The target is an exported phage protein from Burkholderia cenocepacia.

Target sequence: MKKLVLLAMLVSGAASAQDAYVMFKGSPATENVSAERYIYVLFKNKPCKLPIANAPYMHKAAIFNTENPDIGCWGKTLDASNAEVLIIGPHGHKSTAALTEFYSATLDKDGTGHLKGRAMSFDEYFSNIKKSQHRSD

Starting minibinder: MLRIILRANNSLKRPVLVDDIPFYINVDEDTGRVRVVHKDISSELEVKLDDEVIIELDGEKIKIRKRRKR

Folding the sequences together gives this model.
């Protein structure tokens, strides 16, 4: 007599729909960052809604480095580091930054970020650069 | 409708992110007035430093009120 409890643990992680890369003022003192410190929030799973040609390949960004906060878009560039992101806003904001300046985070509804480490480590960044300098001979 | 409770602090252009909606809260240290700055909406409320402020967001409607003390 065999009984088998096959329980598919598809208990939803859907509450993690607010995964983001965050850039904030100062260094992390704890695993949590208050939204008041944010400079950029790059949402990983929210669509870009700017009327631009590349919108389907980009995602939503919250931009705080402005006179008024903006909703913009971000995407990776083709830089060899695979770390460069472009951030654009509806009112002319345009900036590039490196994922080594960001942290991966899960955001609460009040904007608190629960940090999961840098979006790209410095080791990975330098490894990418080294690979891009090697060519098949 | 989303409700967030924030403690008023002494800051200019304090970033606030409610869900995925960014805005600023500006606290005037001299008067204790709090302003919510959003691209299309501005609301004012008189509070003291360290009072708790409730922000309610329903679409584009932003309301700010002082939380009642117990």
């Amino acid at each position: 007599m065999k009984k088998l409890v096959l329980l598919a643990m598809l208990v939803s992680g859907a509450a993690s729909a607010q995964d983001a890369y965050v850039m904030f003022k100062g260094s992390p003192a704890t695993e949590n960052v208050s939204a008041e410190r944010y400079i950029y929030v790059l949402f990983k799973n929210k669509p870009c809604k700017l009327p631009i040609a590349n919108a389907p390949y980009m995602h939503k960004a919250a931009i705080f480095n402005t006179e008024n906060p903006d909703i913009g878009c971000w995407g990776k560039t083709l830089d060899a580091s695979n770390a460069e992101v472009l951030i654009i806003g509806p009112h002319g904001h345009k900036s590039t930054a490196a994922l080594t300046e960001f942290y991966s985070a899960t955001l609460d509804k009040d904007g608190t970020g629960h940090l999961k480490g840098r979006a790209m480590s410095f080791d990975e960044y330098f490894s990418n650069i080294k690979k891009s300098q090697h060519r098949s001979d | 409708m989303l409700r967030i409770i924030l403690r008023a602090n002494n800051s200019l252009k304090r970033p606030v992110l409610v869900d995925d909606i960014p805005f600023y809260i500006n606290v005037d240290e001299d008067t204790g007035r709090v302003r919510v700055v959003h691209k299309d909406i501005s609301s004012e409320l008189e509070v003291k430093l360290d009072d708790e402020v409730i922000i309610e967001l329903d679409g584009e409607k932003i309301k700010i009120r002082k939380r009642r003390k117990r």

Every structure and binding outcome here is a computational prediction, not a measurement.

Problem: Is the predicted effect on affinity of changing the binder's L to T at position 17 and P to T at position 22 positive, negative, or null?

Solution: Negative. In the starting design, L17 lies against target Y38, V41, F43, F64 and G111, and P22 against target A62, F64, P69 and I71. The candidate cannot be placed reliably. Polar threonine probably suits these largely hydrophobic surfaces poorly, though neither change is tested alone.

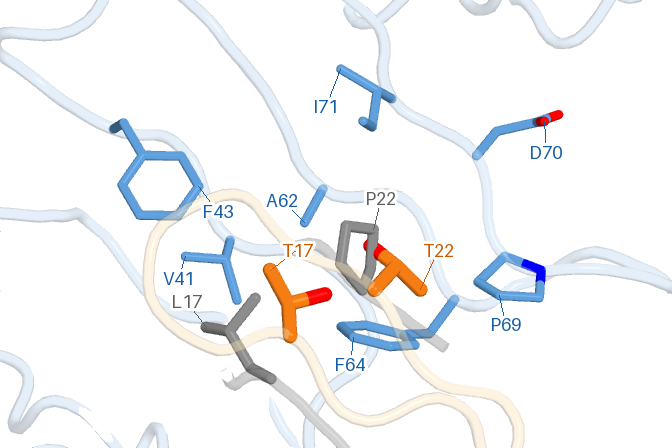
L to T at 17 and P to T at 22, overlaid on the earlier pose near target F43, F64 and I71, with old side chains gray, new ones orange and target residues blue. Throughout, dashed lines are the polar contacts of just the one model drawn; the discussion ignores those that don't recur across predictions.

Problem: Would K to E at position 13, with D to A at position 20, tighten or loosen the modelled grip?

Solution: Loosen it. Binder K13 forms a salt bridge with target E67, as binder D20 does with target K46 and K60. No dependable pose emerges without them, and either lost charge pairing could be responsible.

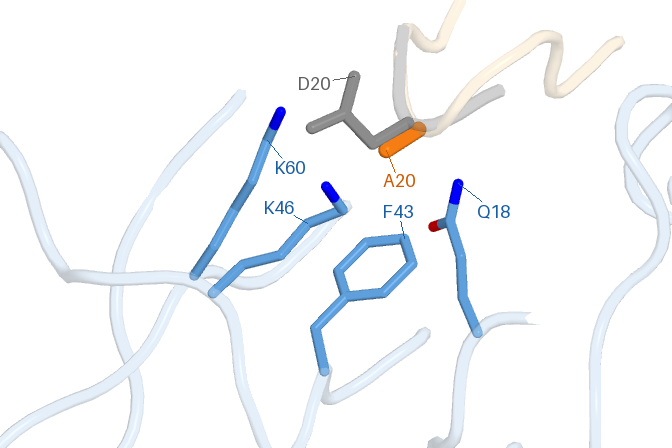
D to A at 20, with target F43, K46 and K60.

Problem: With Y to F at position 24, is binding predicted to be tighter or looser?

Solution: Tighter. Losing the hydroxyl removes hydrogen bonds to the backbone of target F64 and T66, but the ring still rests on target F64, N68 and P69 and now meets E67. Binder K13 shifts its hydrogen bond from the backbone of target E67 to that of T66. The ring apparently matters more than the hydroxyl. This becomes the working design.

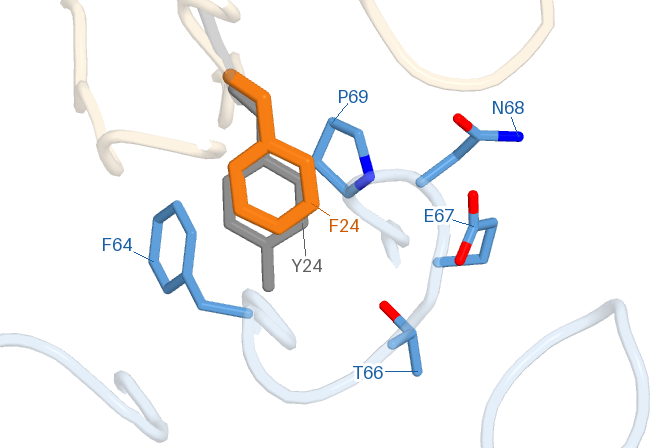
Y to F at 24, the old binder overlaid on the new pose, with target F64, N68 and P69.

Problem: Is the binder predicted to be worse after H to T at position 38 and D to E at position 50?

Solution: No, it binds better, and both changes are kept. Neither original residue has a steady target contact; afterward T38 only grazes target P69, and E50 still has none. Binder K39, however, gains a backbone-to-backbone hydrogen bond with target P69. Closer seating of that loop may help, but the credit cannot be divided between the changes.

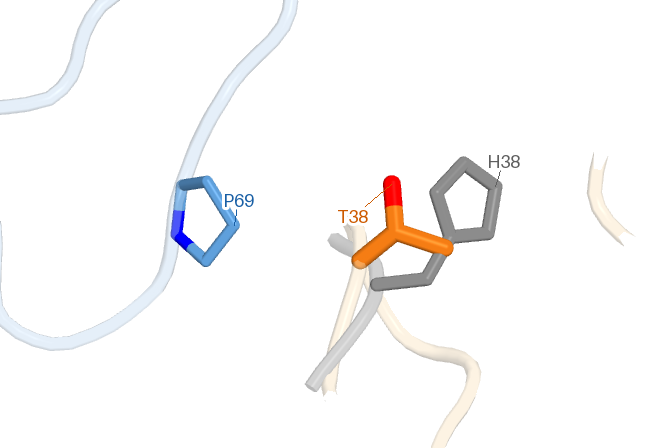
H to T at 38, with target P69.

Problem: True or false: T to W at position 38 strengthens predicted binding.

Solution: False; it gets much weaker. Tryptophan finds no steady contact, and binder K39 loses both its bond to target P69 and its packing on I71. The bulky ring plausibly unseats the neighboring loop.

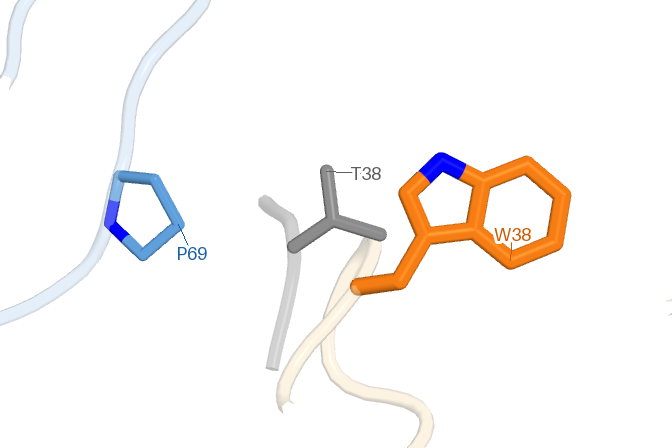
T to W at 38, with target P69.

Problem: Is the computed effect on affinity of N to E at position 10, with D to G at position 20, positive, negative, or null?

Solution: Negative. Position 10 has no lasting target contact either way. G20 makes a backbone hydrogen bond to target K60 but gives up aspartate's salt bridges and its packing on target F43. The salt bridge from binder R14 to target E36 also goes. Position 20 is the likelier cause, though it is not isolated.

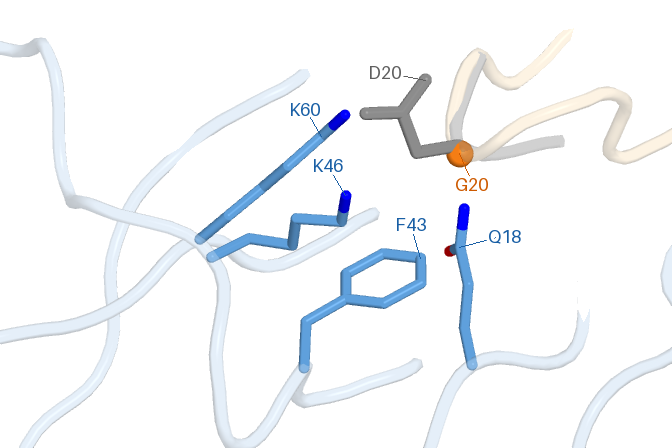
D to G at 20, with target F43, K46 and K60.

Problem: Would P to R at position 22 be expected to tighten or loosen the grip?

Solution: Loosen it greatly, leaving no trustworthy pose. Compact proline nestles among target A62, F64, P69 and I71, where a long, charged side chain probably cannot fit.

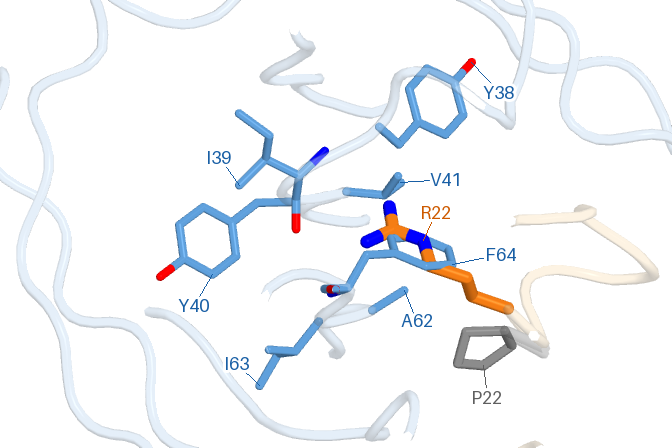
P to R at 22, overlaid on the earlier pose, with target V41, A62 and F64.

Problem: Does the candidate with D to F at position 20 bind more tightly or more loosely in the model?

Solution: Far more loosely. The ring reaches target Q18, L107, D108 and K109, but the salt bridges to K46 and K60 vanish, and binder L17 comes away from target V41 and F43. Wider contact seems a poor substitute for aspartate's charge and fit.

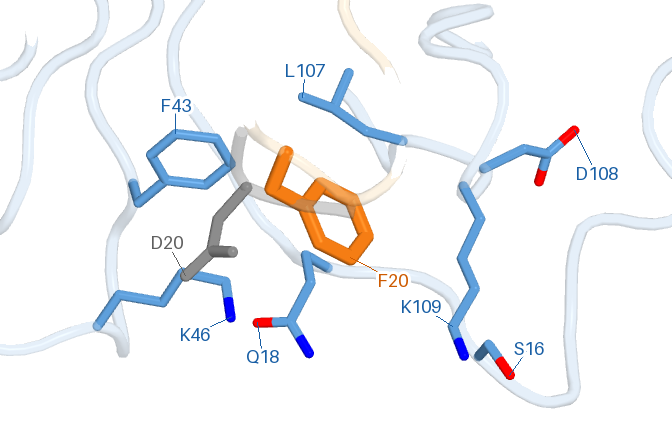
D to F at 20, with target Q18, F43, K46 and L107.

Problem: Does E to K at position 52 make a worse predicted binder than the working design?

Solution: Yes, it binds worse. Neither loop residue contacts the target steadily, yet binder L2 leaves target D110 and binder K39 loses its bond to target P69. The contacts do not explain how this charge reversal acts.

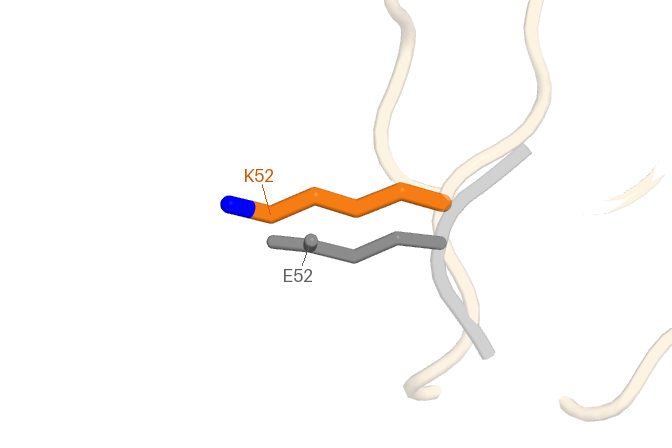
E to K at 52, the old binder overlaid on the new pose, with no target residue close enough to draw.

Problem: True or false: N to L at position 9, with F to L at position 23, strengthens modelled binding.

Solution: False; it weakens sharply, and the pose becomes uncertain. In the working design N9 has no steady contact, and F23 only brushes target F64 and P69. The ring may support the binder's own structure, but the paired changes leave the cause open.

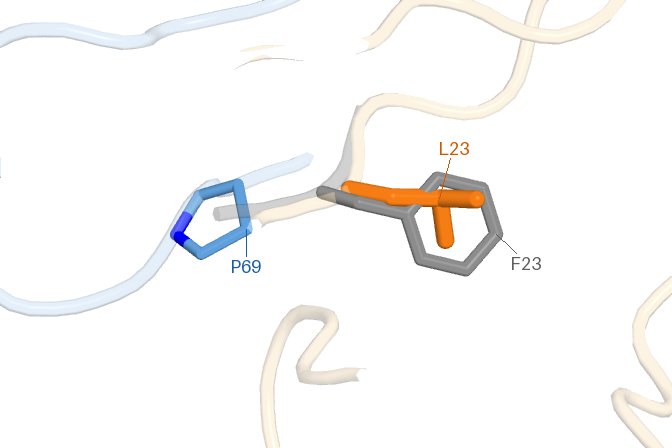
F to L at 23, with target P69.

Problem: Is the predicted effect on affinity of D to E at position 20 positive, negative, or null?

Solution: Strongly negative, with no reliable pose. Glutamate keeps the charge that pairs with target K46 and K60 but is one carbon longer. The site therefore seems to need aspartate's geometry as well as its charge.

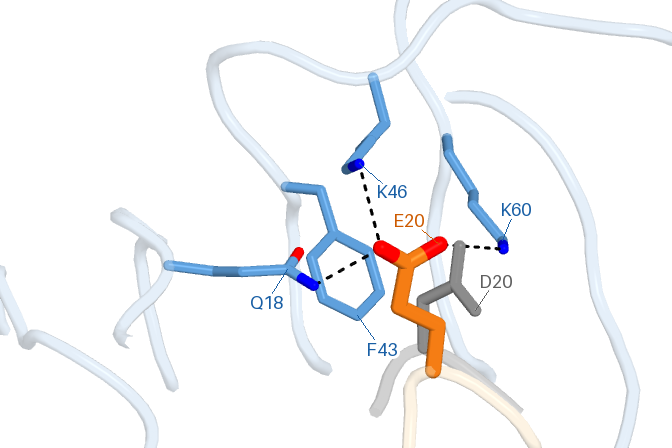
D to E at 20, with target F43, K46 and K60.

Problem: Would N to R at position 10, with P to F at position 22, tighten or loosen the computed grip?

Solution: Loosen it greatly; the binder cannot be placed with confidence. N10 has no steady contact to lose, so suspicion falls on replacing the proline beside target F64 and I71. Hydrophobicity alone may not suffice there, although the change at 10 could contribute.

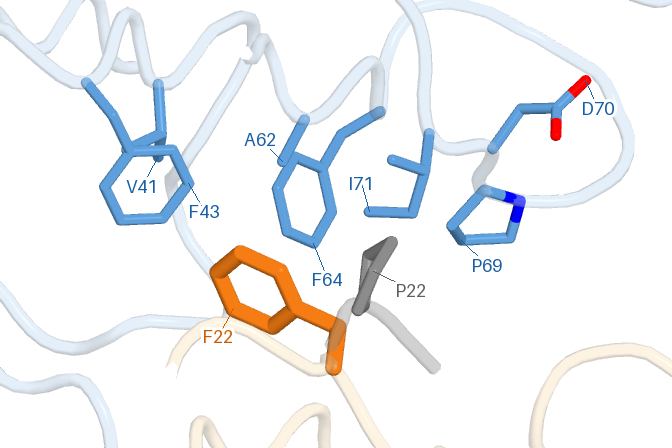
P to F at 22, with target A62, F64, P69 and I71.

Problem: With F to Q at position 23 alone, is binding expected to be tighter or looser?

Solution: Much looser, again without a dependable pose. The faint contact of F23 with target F64 and P69 hardly explains this. Perhaps the ring steadies the strand carrying binder P22 and F24, a job neither glutamine nor leucine may do.

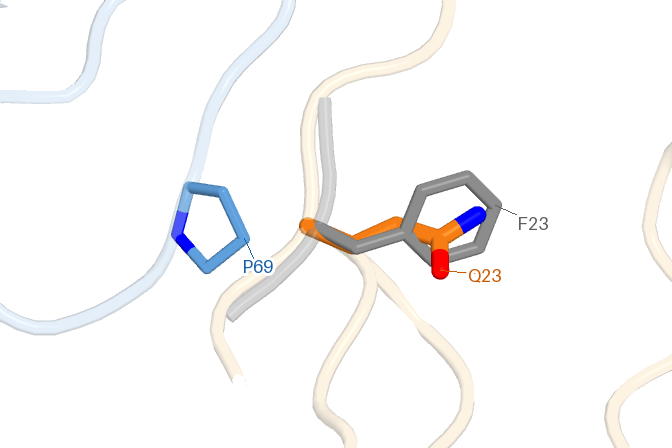
F to Q at 23, with target P69.

Problem: Is the binder predicted to be worse after K to G at position 39?

Solution: No, it binds better, and the change is kept. Glycine gives up lysine's packing on target I71 while preserving the backbone bond to P69. Its conformational freedom may let the loop make that bond with less strain.

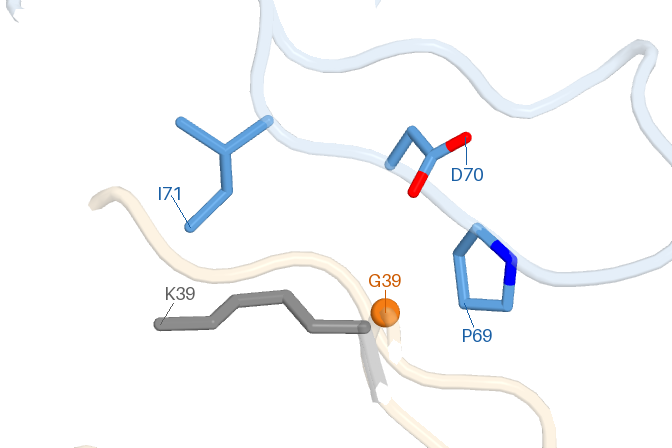
K to G at 39, with target P69, D70 and I71.

Problem: True or false: I to R at position 21 strengthens predicted binding.

Solution: True, and this becomes the working design. Isoleucine makes no steady contact, whereas arginine lies against target I71, presumably using its long hydrocarbon stem. Binder P22 also gains contact with target D70, while binder K13 loses a hydrogen bond to the backbone of target E67. The added packing may outweigh that loss.

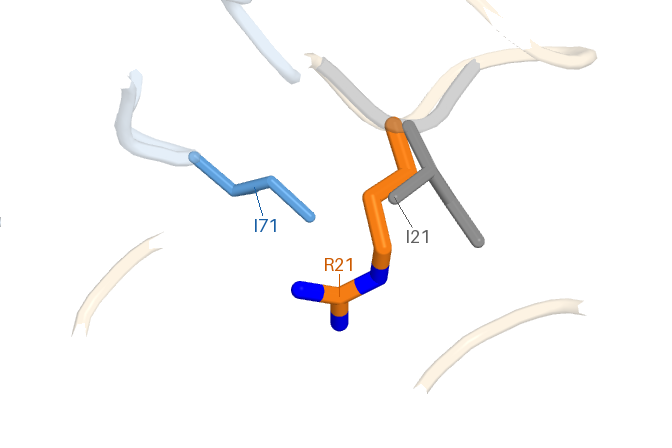
I to R at 21, with target I71.

Problem: Is the modelled effect on affinity of V to G at position 37 positive, negative, or null?

Solution: Negative. Valine rests on target N68, which glycine only skims. Binder R35 gains a hydrogen bond to that residue, but binder F24 loses its packing on target F64 and N68. Valine probably helps brace the ring.

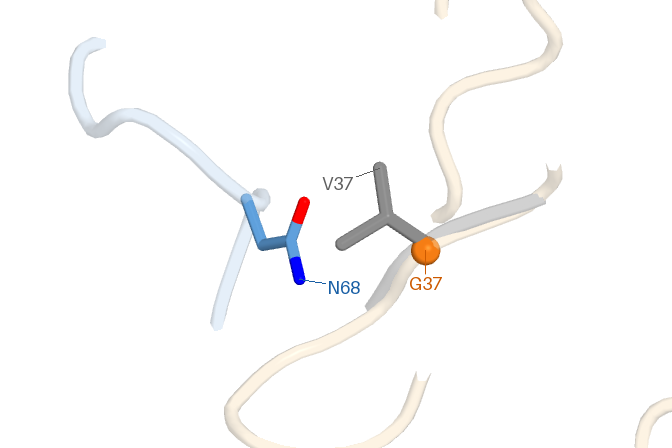
V to G at 37, the old binder overlaid on the new pose, with target N68.

Problem: Would R to K at position 35 tighten or loosen the predicted grip?

Solution: Neither, likely, so arginine stays. Its glancing contact with target N68 disappears, as does the packing of binder L17 on target F43. Little seems to depend on which of these positive side chains sits here.

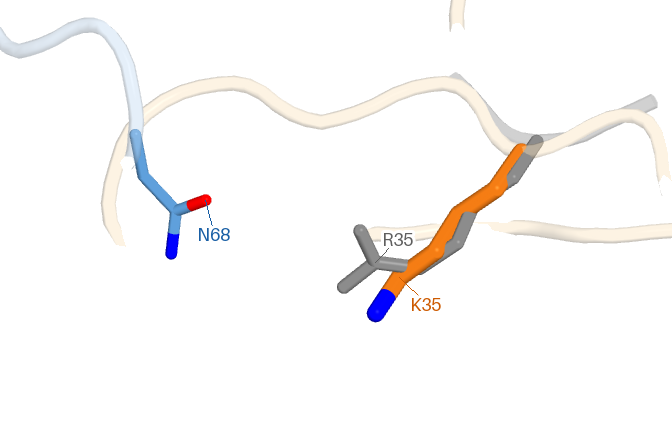
R to K at 35, with target N68.

The best design overall carries I to R at 21, Y to F at 24, H to T at 38, K to G at 39 and D to E at 50. It has a confidently modelled interface and is predicted to bind far better than the start.

Final sequence: MLRIILRANNSLKRPVLVDDRPFFINVDEDTGRVRVVTGDISSELEVKLEDEVIIELDGEKIKIRKRRKR

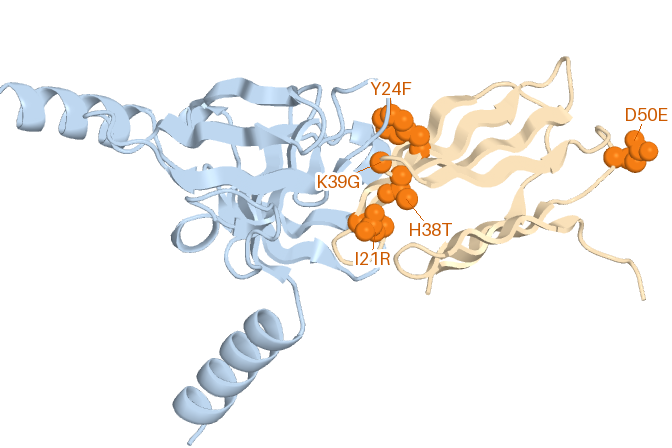
The final complex, target pale blue and binder pale orange, with side chains that differ from the start as orange spheres.

The predictions favor a nonpolar core on the binder: L17 against target Y38, V41, F43 and F64, with P15, P22 and F24 gathered around target F64 and V37 beside target N68. Around it, they favor aspartate at 20 for target K46 and K60, arginine's reach at 21 for target I71, and glycine at 39, bonded through its backbone to target P69. The final model also pairs binder R14 with target E36, and the backbones of binder L17 and D19 with target G111 and K109.

They argue against replacing binder D20, even with glutamate, or P22, and against tryptophan at 38 or glycine at 37. Binder F23 and E52 are also best kept, despite having little or no contact with the target.